Researcher: The starting design is an antibody Fv against UPF0213 protein H16_B0156 from Cupriavidus necator.

Target: MSADSAWYLYLLECTGDSIYTGITTDVARRFAEHLSGKGAKYTRSRKPIRVLGQLRFDTKSEALKAEIEIKRLSSTQKRAFCAQLPATEPAR

Starting design: VH: QVQLQQSGPRLVRPSQTLSLTCAISGDSITNKLAAWSWIRQSPSRGLEWLGRTAYQNRWRNDYAVSVKSRITVNPDTSRNQFTLQLNSVTPEDTALYYCARTSLLRWYFDIWGQGTLVTVSS VL: QSALTQPASVSGSPGQSITISCTGTSSDIVDNEFLSWYQQHPDKAPKVLLYEVSKRPSGVSSRFSGSKSGNTASLTISGLQAEDQADYHCSSLGKGNRWVFGGGTKLTVL

A model of the two together, with the target as the first chain:
Amino acid sequence: MSADSAWYLYLLECTGDSIYTGITTDVARRFAEHLSGKGAKYTRSRKPIRVLGQLRFDTKSEALKAEIEIKRLSSTQKRAFCAQLPATEPAR
Amino acid sequence: QVQLQQSGPRLVRPSQTLSLTCAISGDSITNKLAAWSWIRQSPSRGLEWLGRTAYQNRWRNDYAVSVKSRITVNPDTSRNQFTLQLNSVTPEDTALYYCARTSLLRWYFDIWGQGTLVTVSS
Amino acid sequence: QSALTQPASVSGSPGQSITISCTGTSSDIVDNEFLSWYQQHPDKAPKVLLYEVSKRPSGVSSRFSGSKSGNTASLTISGLQAEDQADYHCSSLGKGNRWVFGGGTKLTVL
């Protein structure tokens, strides 16, 4: 198994019918940081509700490129993108 | 340039399985921002999306309701291709079959194969 | 039995503008963020003209434009040319992440 550096693109459903997009090596940890107010400025003003979806990449560079492209999508398109993802394993 | 090249038999007898192959060049079947579809066209039904395969964490397949019980779309990463299997065909399955790539960033079919006319008859 | 309805045929003369409609039977099918248009010449695969109702991919002429009002999307071809004679299809992402196509419209240039 990859020992350490898988990178995840993740999307959070937030209040106000908004969606936050980010990357991290640990989605559960990062989500908890967002919930506690230690995340991004965006999620301090639009409270996160749940992880809407996540996608694993082998490198940070790939995840960053995907993040840029996904951030250009509308909320409706981001939801459709996440709905096409296979069911995720429970977070650790 | 991304290209899709189709192959497979053009005549299939009723009750048999229709099998077609779509080879991908210029992109990877594991491109996590793309999906790989089969679409068919007939005079009576026009263009009809049949199903797709995509690699996004794991393989996921989605199929049109009309063919869901008979269809399988199989990826082959070693050959960078995907196949259509449609079981138990009838003359209503006679059509021009296309493979196509879906852009998950722009939500359209941006690359199409050349098409394969498949006739189902005795 | 397409969930997207297009006229079977339209015609126009060189230099004119024509419009082809695509009407959905459900608002989630005619959601403008998934609607696309394709041009198909005889014996050729379809080629995308527009996506997200009105956006043009690189290389598509500005003579092709799109709009939406209610459950109806429209493709407009201005400055009609002989090579525009083709079939035109609309498509959208329907329920259950399943794509749907309109029945197609044959454009004749007189």

How does it sit?

Modeller: All structures and binding effects here are inferred by computation, not observed. Numbering is sequential along each chain. Heavy CDR-H1 and CDR-H2 meet the target's Gln54 to Arg56 strand, and CDR-H2 also follows target Ala83 to Ala87. CDR-H3 and the light chain cover a helical face that includes target Thr76, Gln77, Ala80 and Phe81.

Researcher: What does heavy R106K do in CDR-H3?

Modeller: It is predicted to be beneficial, and this mutant becomes the template for further substitutions. Neither arginine nor lysine holds a steady target contact, so contacts don't explain the gain.

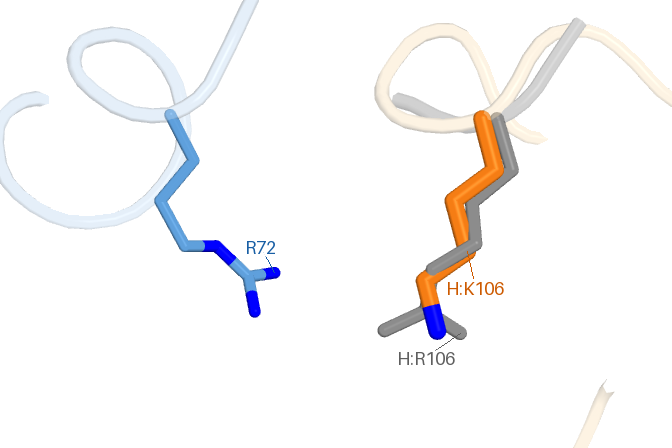
Heavy R106K near target Arg72, with the old side chain gray, the new one orange and target residues blue. Only one of the repeated predictions is pictured each time, with dashes for its possible hydrogen bonds; a bond that most other predictions lack is treated as absent in the text.

Researcher: And heavy L104T, in the same loop?

Modeller: It is probably inferior by the score, so leucine stays. Both residues touch target Phe81, but the smaller, more polar threonine may suit that ring less well, despite new hydrogen bonds elsewhere.

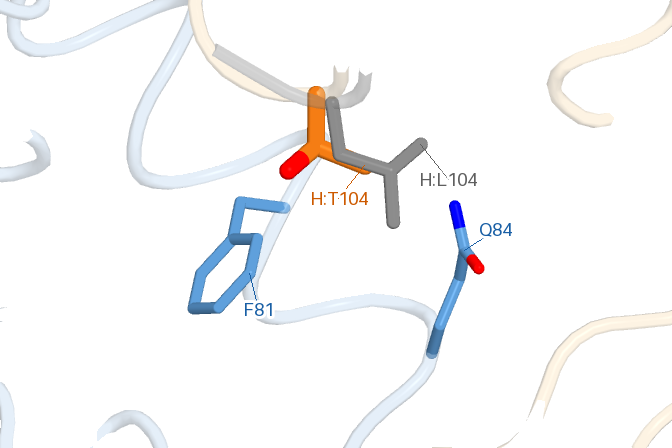
Heavy L104T with target Phe81 and Gln84.

Researcher: What about heavy R60Q in CDR-H2?

Modeller: It is predicted to be neutral and isn't kept. Arginine rests against target Gln84, while glutamine hydrogen-bonds to that residue's backbone and touches target Pro86. The positive charge appears dispensable.

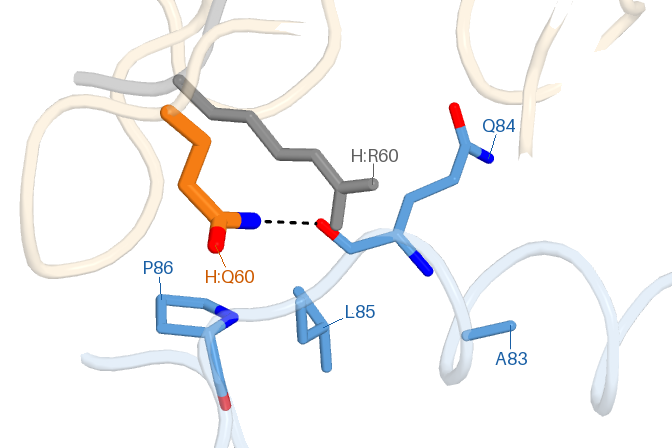
Heavy R60Q with target Ala83 to Pro86.

Researcher: How does heavy N57G fare nearby?

Modeller: Predicted binding is weaker, and the template stands. Asparagine hydrogen-bonds to the backbone of target Arg56, whereas glycine makes no lasting contact. Losing that bond while making the loop more flexible may be the cost.

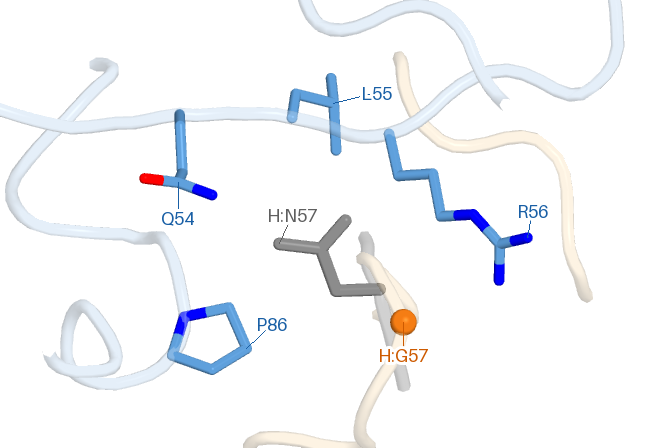
Heavy N57G with target Gln54 to Arg56 and Pro86.

Researcher: And shortening its neighbour, with heavy Q56N?

Modeller: That is probably inferior by the score and is set aside. Glutamine lies against target Leu55, Gln84 and Leu85. Asparagine touches target Leu55 and Pro86 and bonds to the Gln54 backbone, but heavy Asn57 loses its own bond to the strand, which may offset the new one.

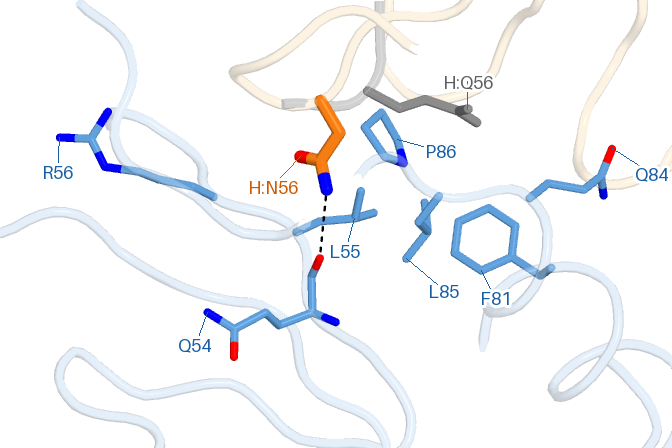
Heavy Q56N with target Gln54 to Arg56 and Gln84 to Pro86.

Researcher: What happens with heavy W107V in CDR-H3?

Modeller: The substitution is predicted to be deleterious, so it is dropped. Tryptophan spans target Gln77, Ala80, Phe81 and Gln84, while valine reaches only Gln84. A short, branched side chain seems unable to cover these helical turns.

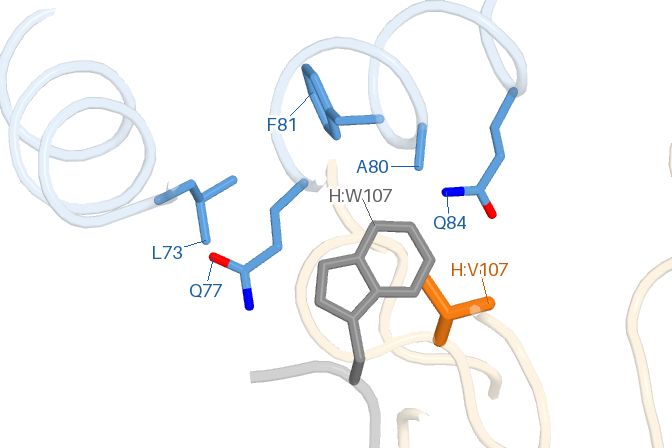
Heavy W107V with target Gln77, Ala80, Phe81 and Gln84.

Researcher: And light E52H in CDR-L2?

Modeller: Predicted binding is far weaker, and glutamate stays. Both residues hydrogen-bond to target Gln77, so the local contact doesn't explain such a large drop. Losing the negative charge may matter, as may lost heavy-chain contacts, including the bond from heavy Asn57 to target Arg56.

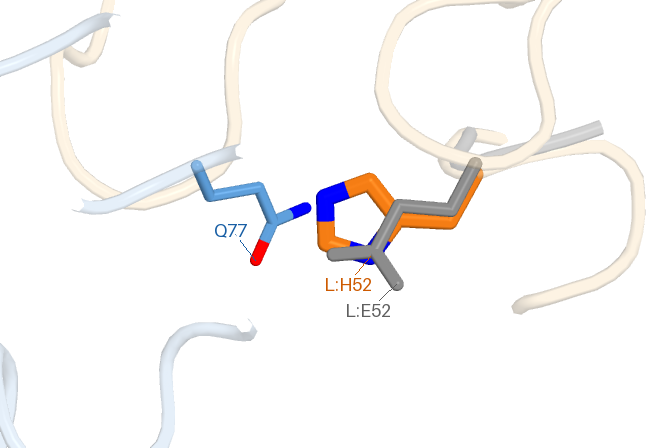
Light E52H with target Gln77.

Researcher: What about heavy K32F, N57M and R60V together with light F34N?

Modeller: This mutant is far inferior by the score and is discarded. In the template, heavy Lys32 and Asn57 bond to the target's Arg56 backbone, heavy Arg60 touches target Gln84, and light Phe34 lies on the helix. The mutant can't be placed reliably, so its contacts are unknown and no single substitution takes the blame.

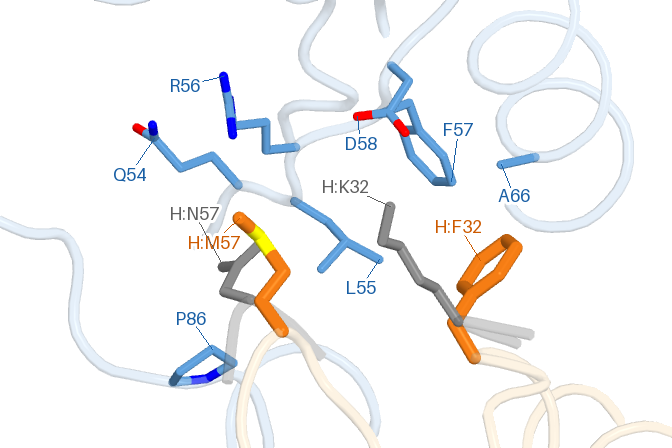
Heavy K32F and N57M with target Gln54 to Asp58.

Researcher: And light F34S alone, in CDR-L1?

Modeller: It is predicted to be strongly deleterious, so phenylalanine remains. The ring covers target Thr76, Gln77 and Ala80, and with serine the binding orientation becomes uncertain. That suggests the ring is an anchor that a small polar group can't replace.

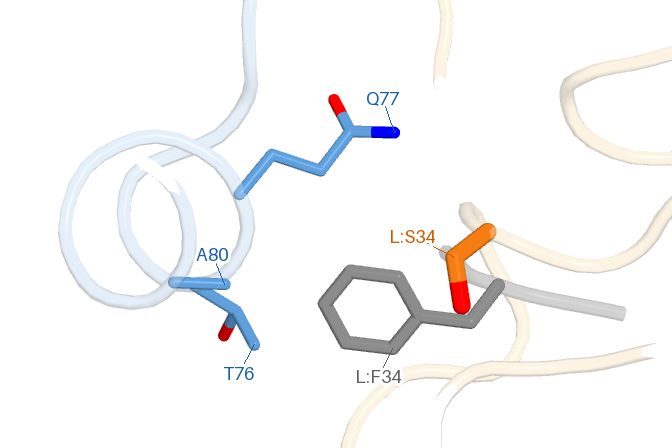
Light F34S with target Thr76, Gln77 and Ala80.

Researcher: How about heavy A34I, R60Q and D110Y with light L35I?

Modeller: Predicted binding is about the same, and none is carried forward. Heavy Gln60 only grazes target Gln84 and Pro86, where arginine leans on Gln84. The other positions, in CDR-H1, CDR-H3 and CDR-L1, lack steady target contacts before and after, which may explain the tolerance.

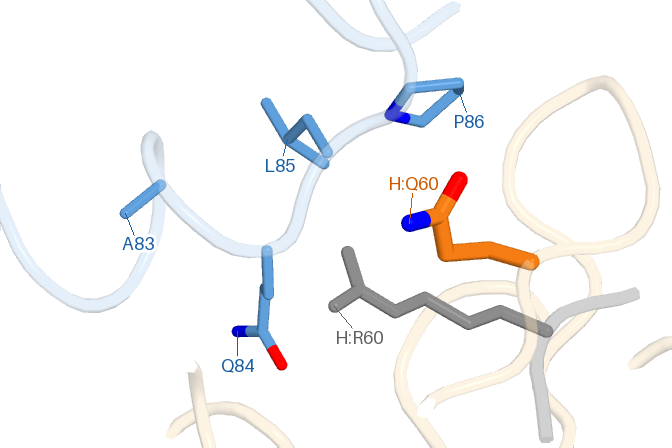
Heavy R60Q in the combined mutant, with target Ala83 to Pro86.

Researcher: What does light E33Q do in CDR-L1?

Modeller: Predicted binding is weaker, so the template is unchanged. Glutamate touches target Ser74, Thr76 and Gln77, and its backbone bonds to Gln77. Glutamine touches target Thr76 and Ala80 without that bond. The side chains are similar in size, so the charge may help seat this loop.

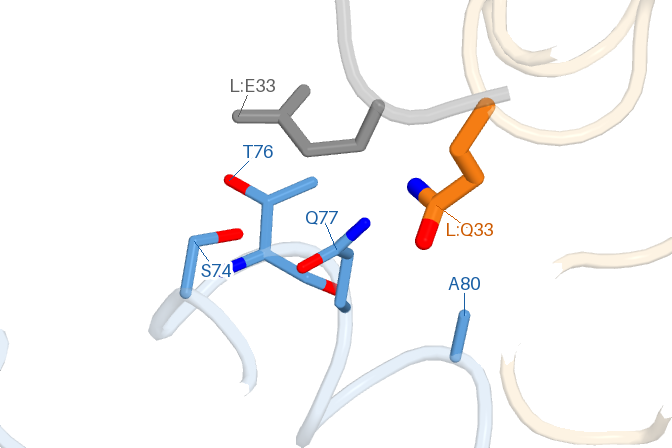
Light E33Q with target Ser74, Thr76, Gln77 and Ala80.

Researcher: And heavy R60K?

Modeller: It is superior by the score and becomes the template. Where arginine touches only target Gln84, lysine runs along Gln84, Leu85 and Pro86 and hydrogen-bonds to the Ala83 backbone. Its slim chain may fit the end of the helix, where exposed carbonyls can accept a bond from its amine.

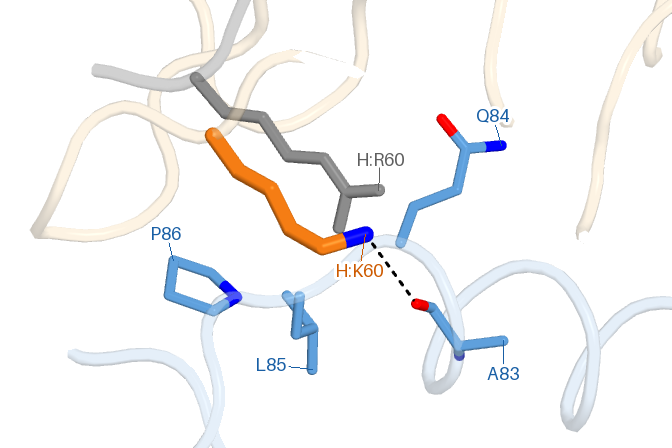
Heavy R60K with target Ala83 to Pro86.

Researcher: What comes of heavy Q56N and L105I with light D31S and K95S?

Modeller: Predicted binding is stronger, and all four enter the template. Heavy Asn56 keeps glutamine's contacts with target Leu55 and Leu85, adding Pro86 and a bond to the Gln54 backbone. Heavy Ile105 keeps target Glu69 and adds hydrophobic Leu73. Light Ser31 just brushes target Thr76, where aspartate has no steady contact, and light position 95 has none either way. Q56N alone is probably inferior on the earlier template, so context may matter, and the credit can't be divided.

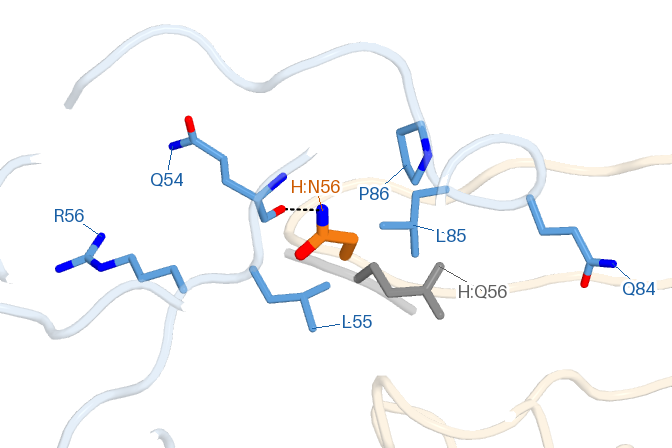
Heavy Q56N in the combined mutant, with target Gln54 to Arg56 and Gln84 to Pro86.

Researcher: What about heavy A54L in CDR-H2?

Modeller: By the score it is slightly inferior, so alanine stays. Leucine presses against target Gln84, which alanine hardly reaches, but heavy Asn56 and Lys60 both lose target Leu85. The extra bulk may displace its neighbours.

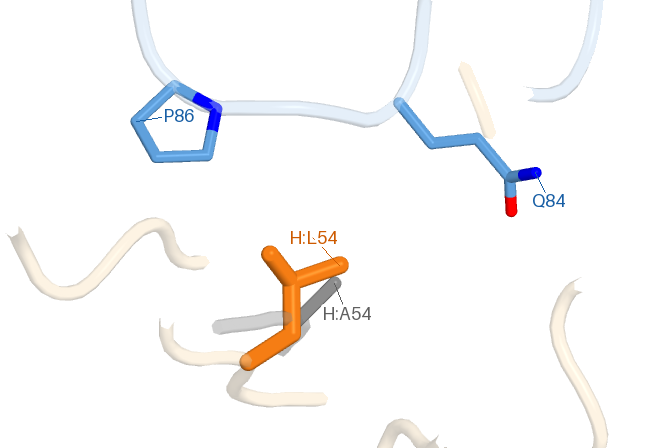
Heavy A54L with target Gln84 and Pro86.

Researcher: And heavy W107F?

Modeller: It is predicted to be slightly beneficial and joins the template. Phenylalanine retains target Gln77 and Ala80 but gives up Phe81 and Gln84. Meanwhile heavy Leu104 gains target Gln84 and Leu85, and heavy Ile105 gains target Phe81. Unlike valine, the smaller ring may still cover the helix while letting its neighbours move in.

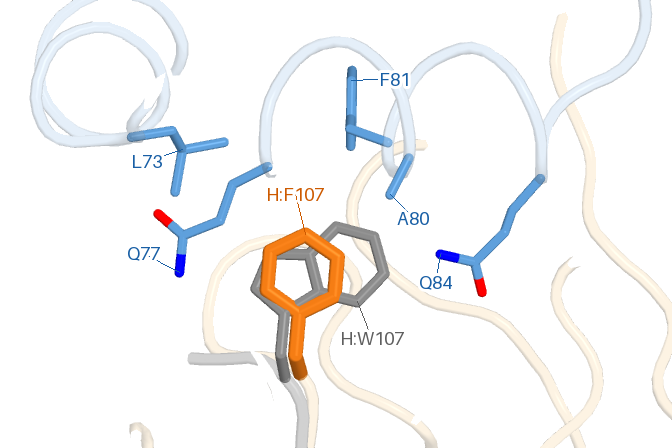
Heavy W107F with target Gln77, Ala80, Phe81 and Gln84.

Researcher: How does heavy K60L compare?

Modeller: Predicted binding is essentially unchanged, and lysine is retained. Leucine lacks the bond to target Ala83, but keeps Leu85 and Pro86 and adds Gln84. That packing may compensate, along with a new salt bridge from heavy Arg58 to target Glu89.

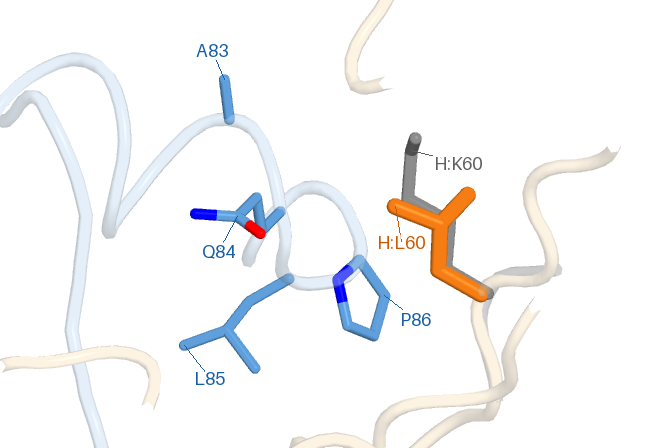
Heavy K60L with target Ala83 to Pro86.

Researcher: Which design is best overall?

Modeller: The one carrying heavy Q56N, R60K, L105I, R106K and W107F with light D31S and K95S. Its predicted binding is far stronger than the starting design's, and its interface is modelled confidently.

Final design: VH: QVQLQQSGPRLVRPSQTLSLTCAISGDSITNKLAAWSWIRQSPSRGLEWLGRTAYNNRWKNDYAVSVKSRITVNPDTSRNQFTLQLNSVTPEDTALYYCARTSLIKFYFDIWGQGTLVTVSS VL: QSALTQPASVSGSPGQSITISCTGTSSDIVSNEFLSWYQQHPDKAPKVLLYEVSKRPSGVSSRFSGSKSGNTASLTISGLQAEDQADYHCSSLGSGNRWVFGGGTKLTVL

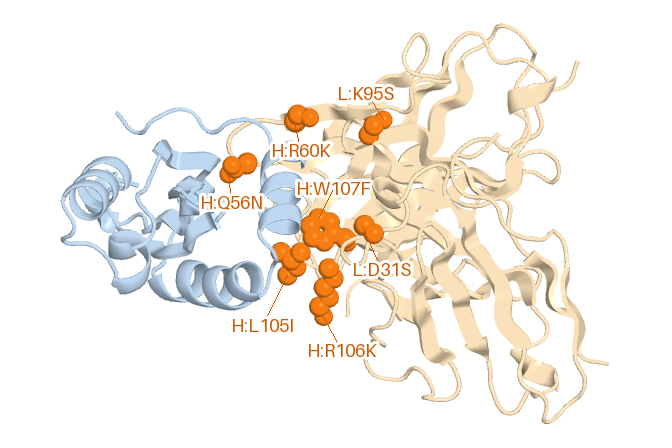
The whole final complex, with the target pale blue, the binder pale orange and side chains that differ from the start as orange spheres.

Researcher: So what does this target want from a binder?

Modeller: On the target helix from Thr76 to Gln84, the predictions favor aromatic rings at light 34 and heavy 107, with aliphatic residues at heavy 104 and 105 beside target Phe81. They also favor glutamates at light 33 and 52, next to target Gln77.

Along the target's strand and its Ala83 to Ala87 stretch, they favor side chains that hydrogen-bond to backbone, as heavy Lys32, Asn56, Arg58 and Lys60 do. Lysine is preferred to arginine at heavy 60 and 106, though leucine serves about equally at 60.

They argue against small residues in place of the rings, glutamine at light 33, histidine at light 52 and glycine at heavy 57. Threonine at heavy 104 is probably best avoided too, and leucine at heavy 54 carries a slight predicted cost.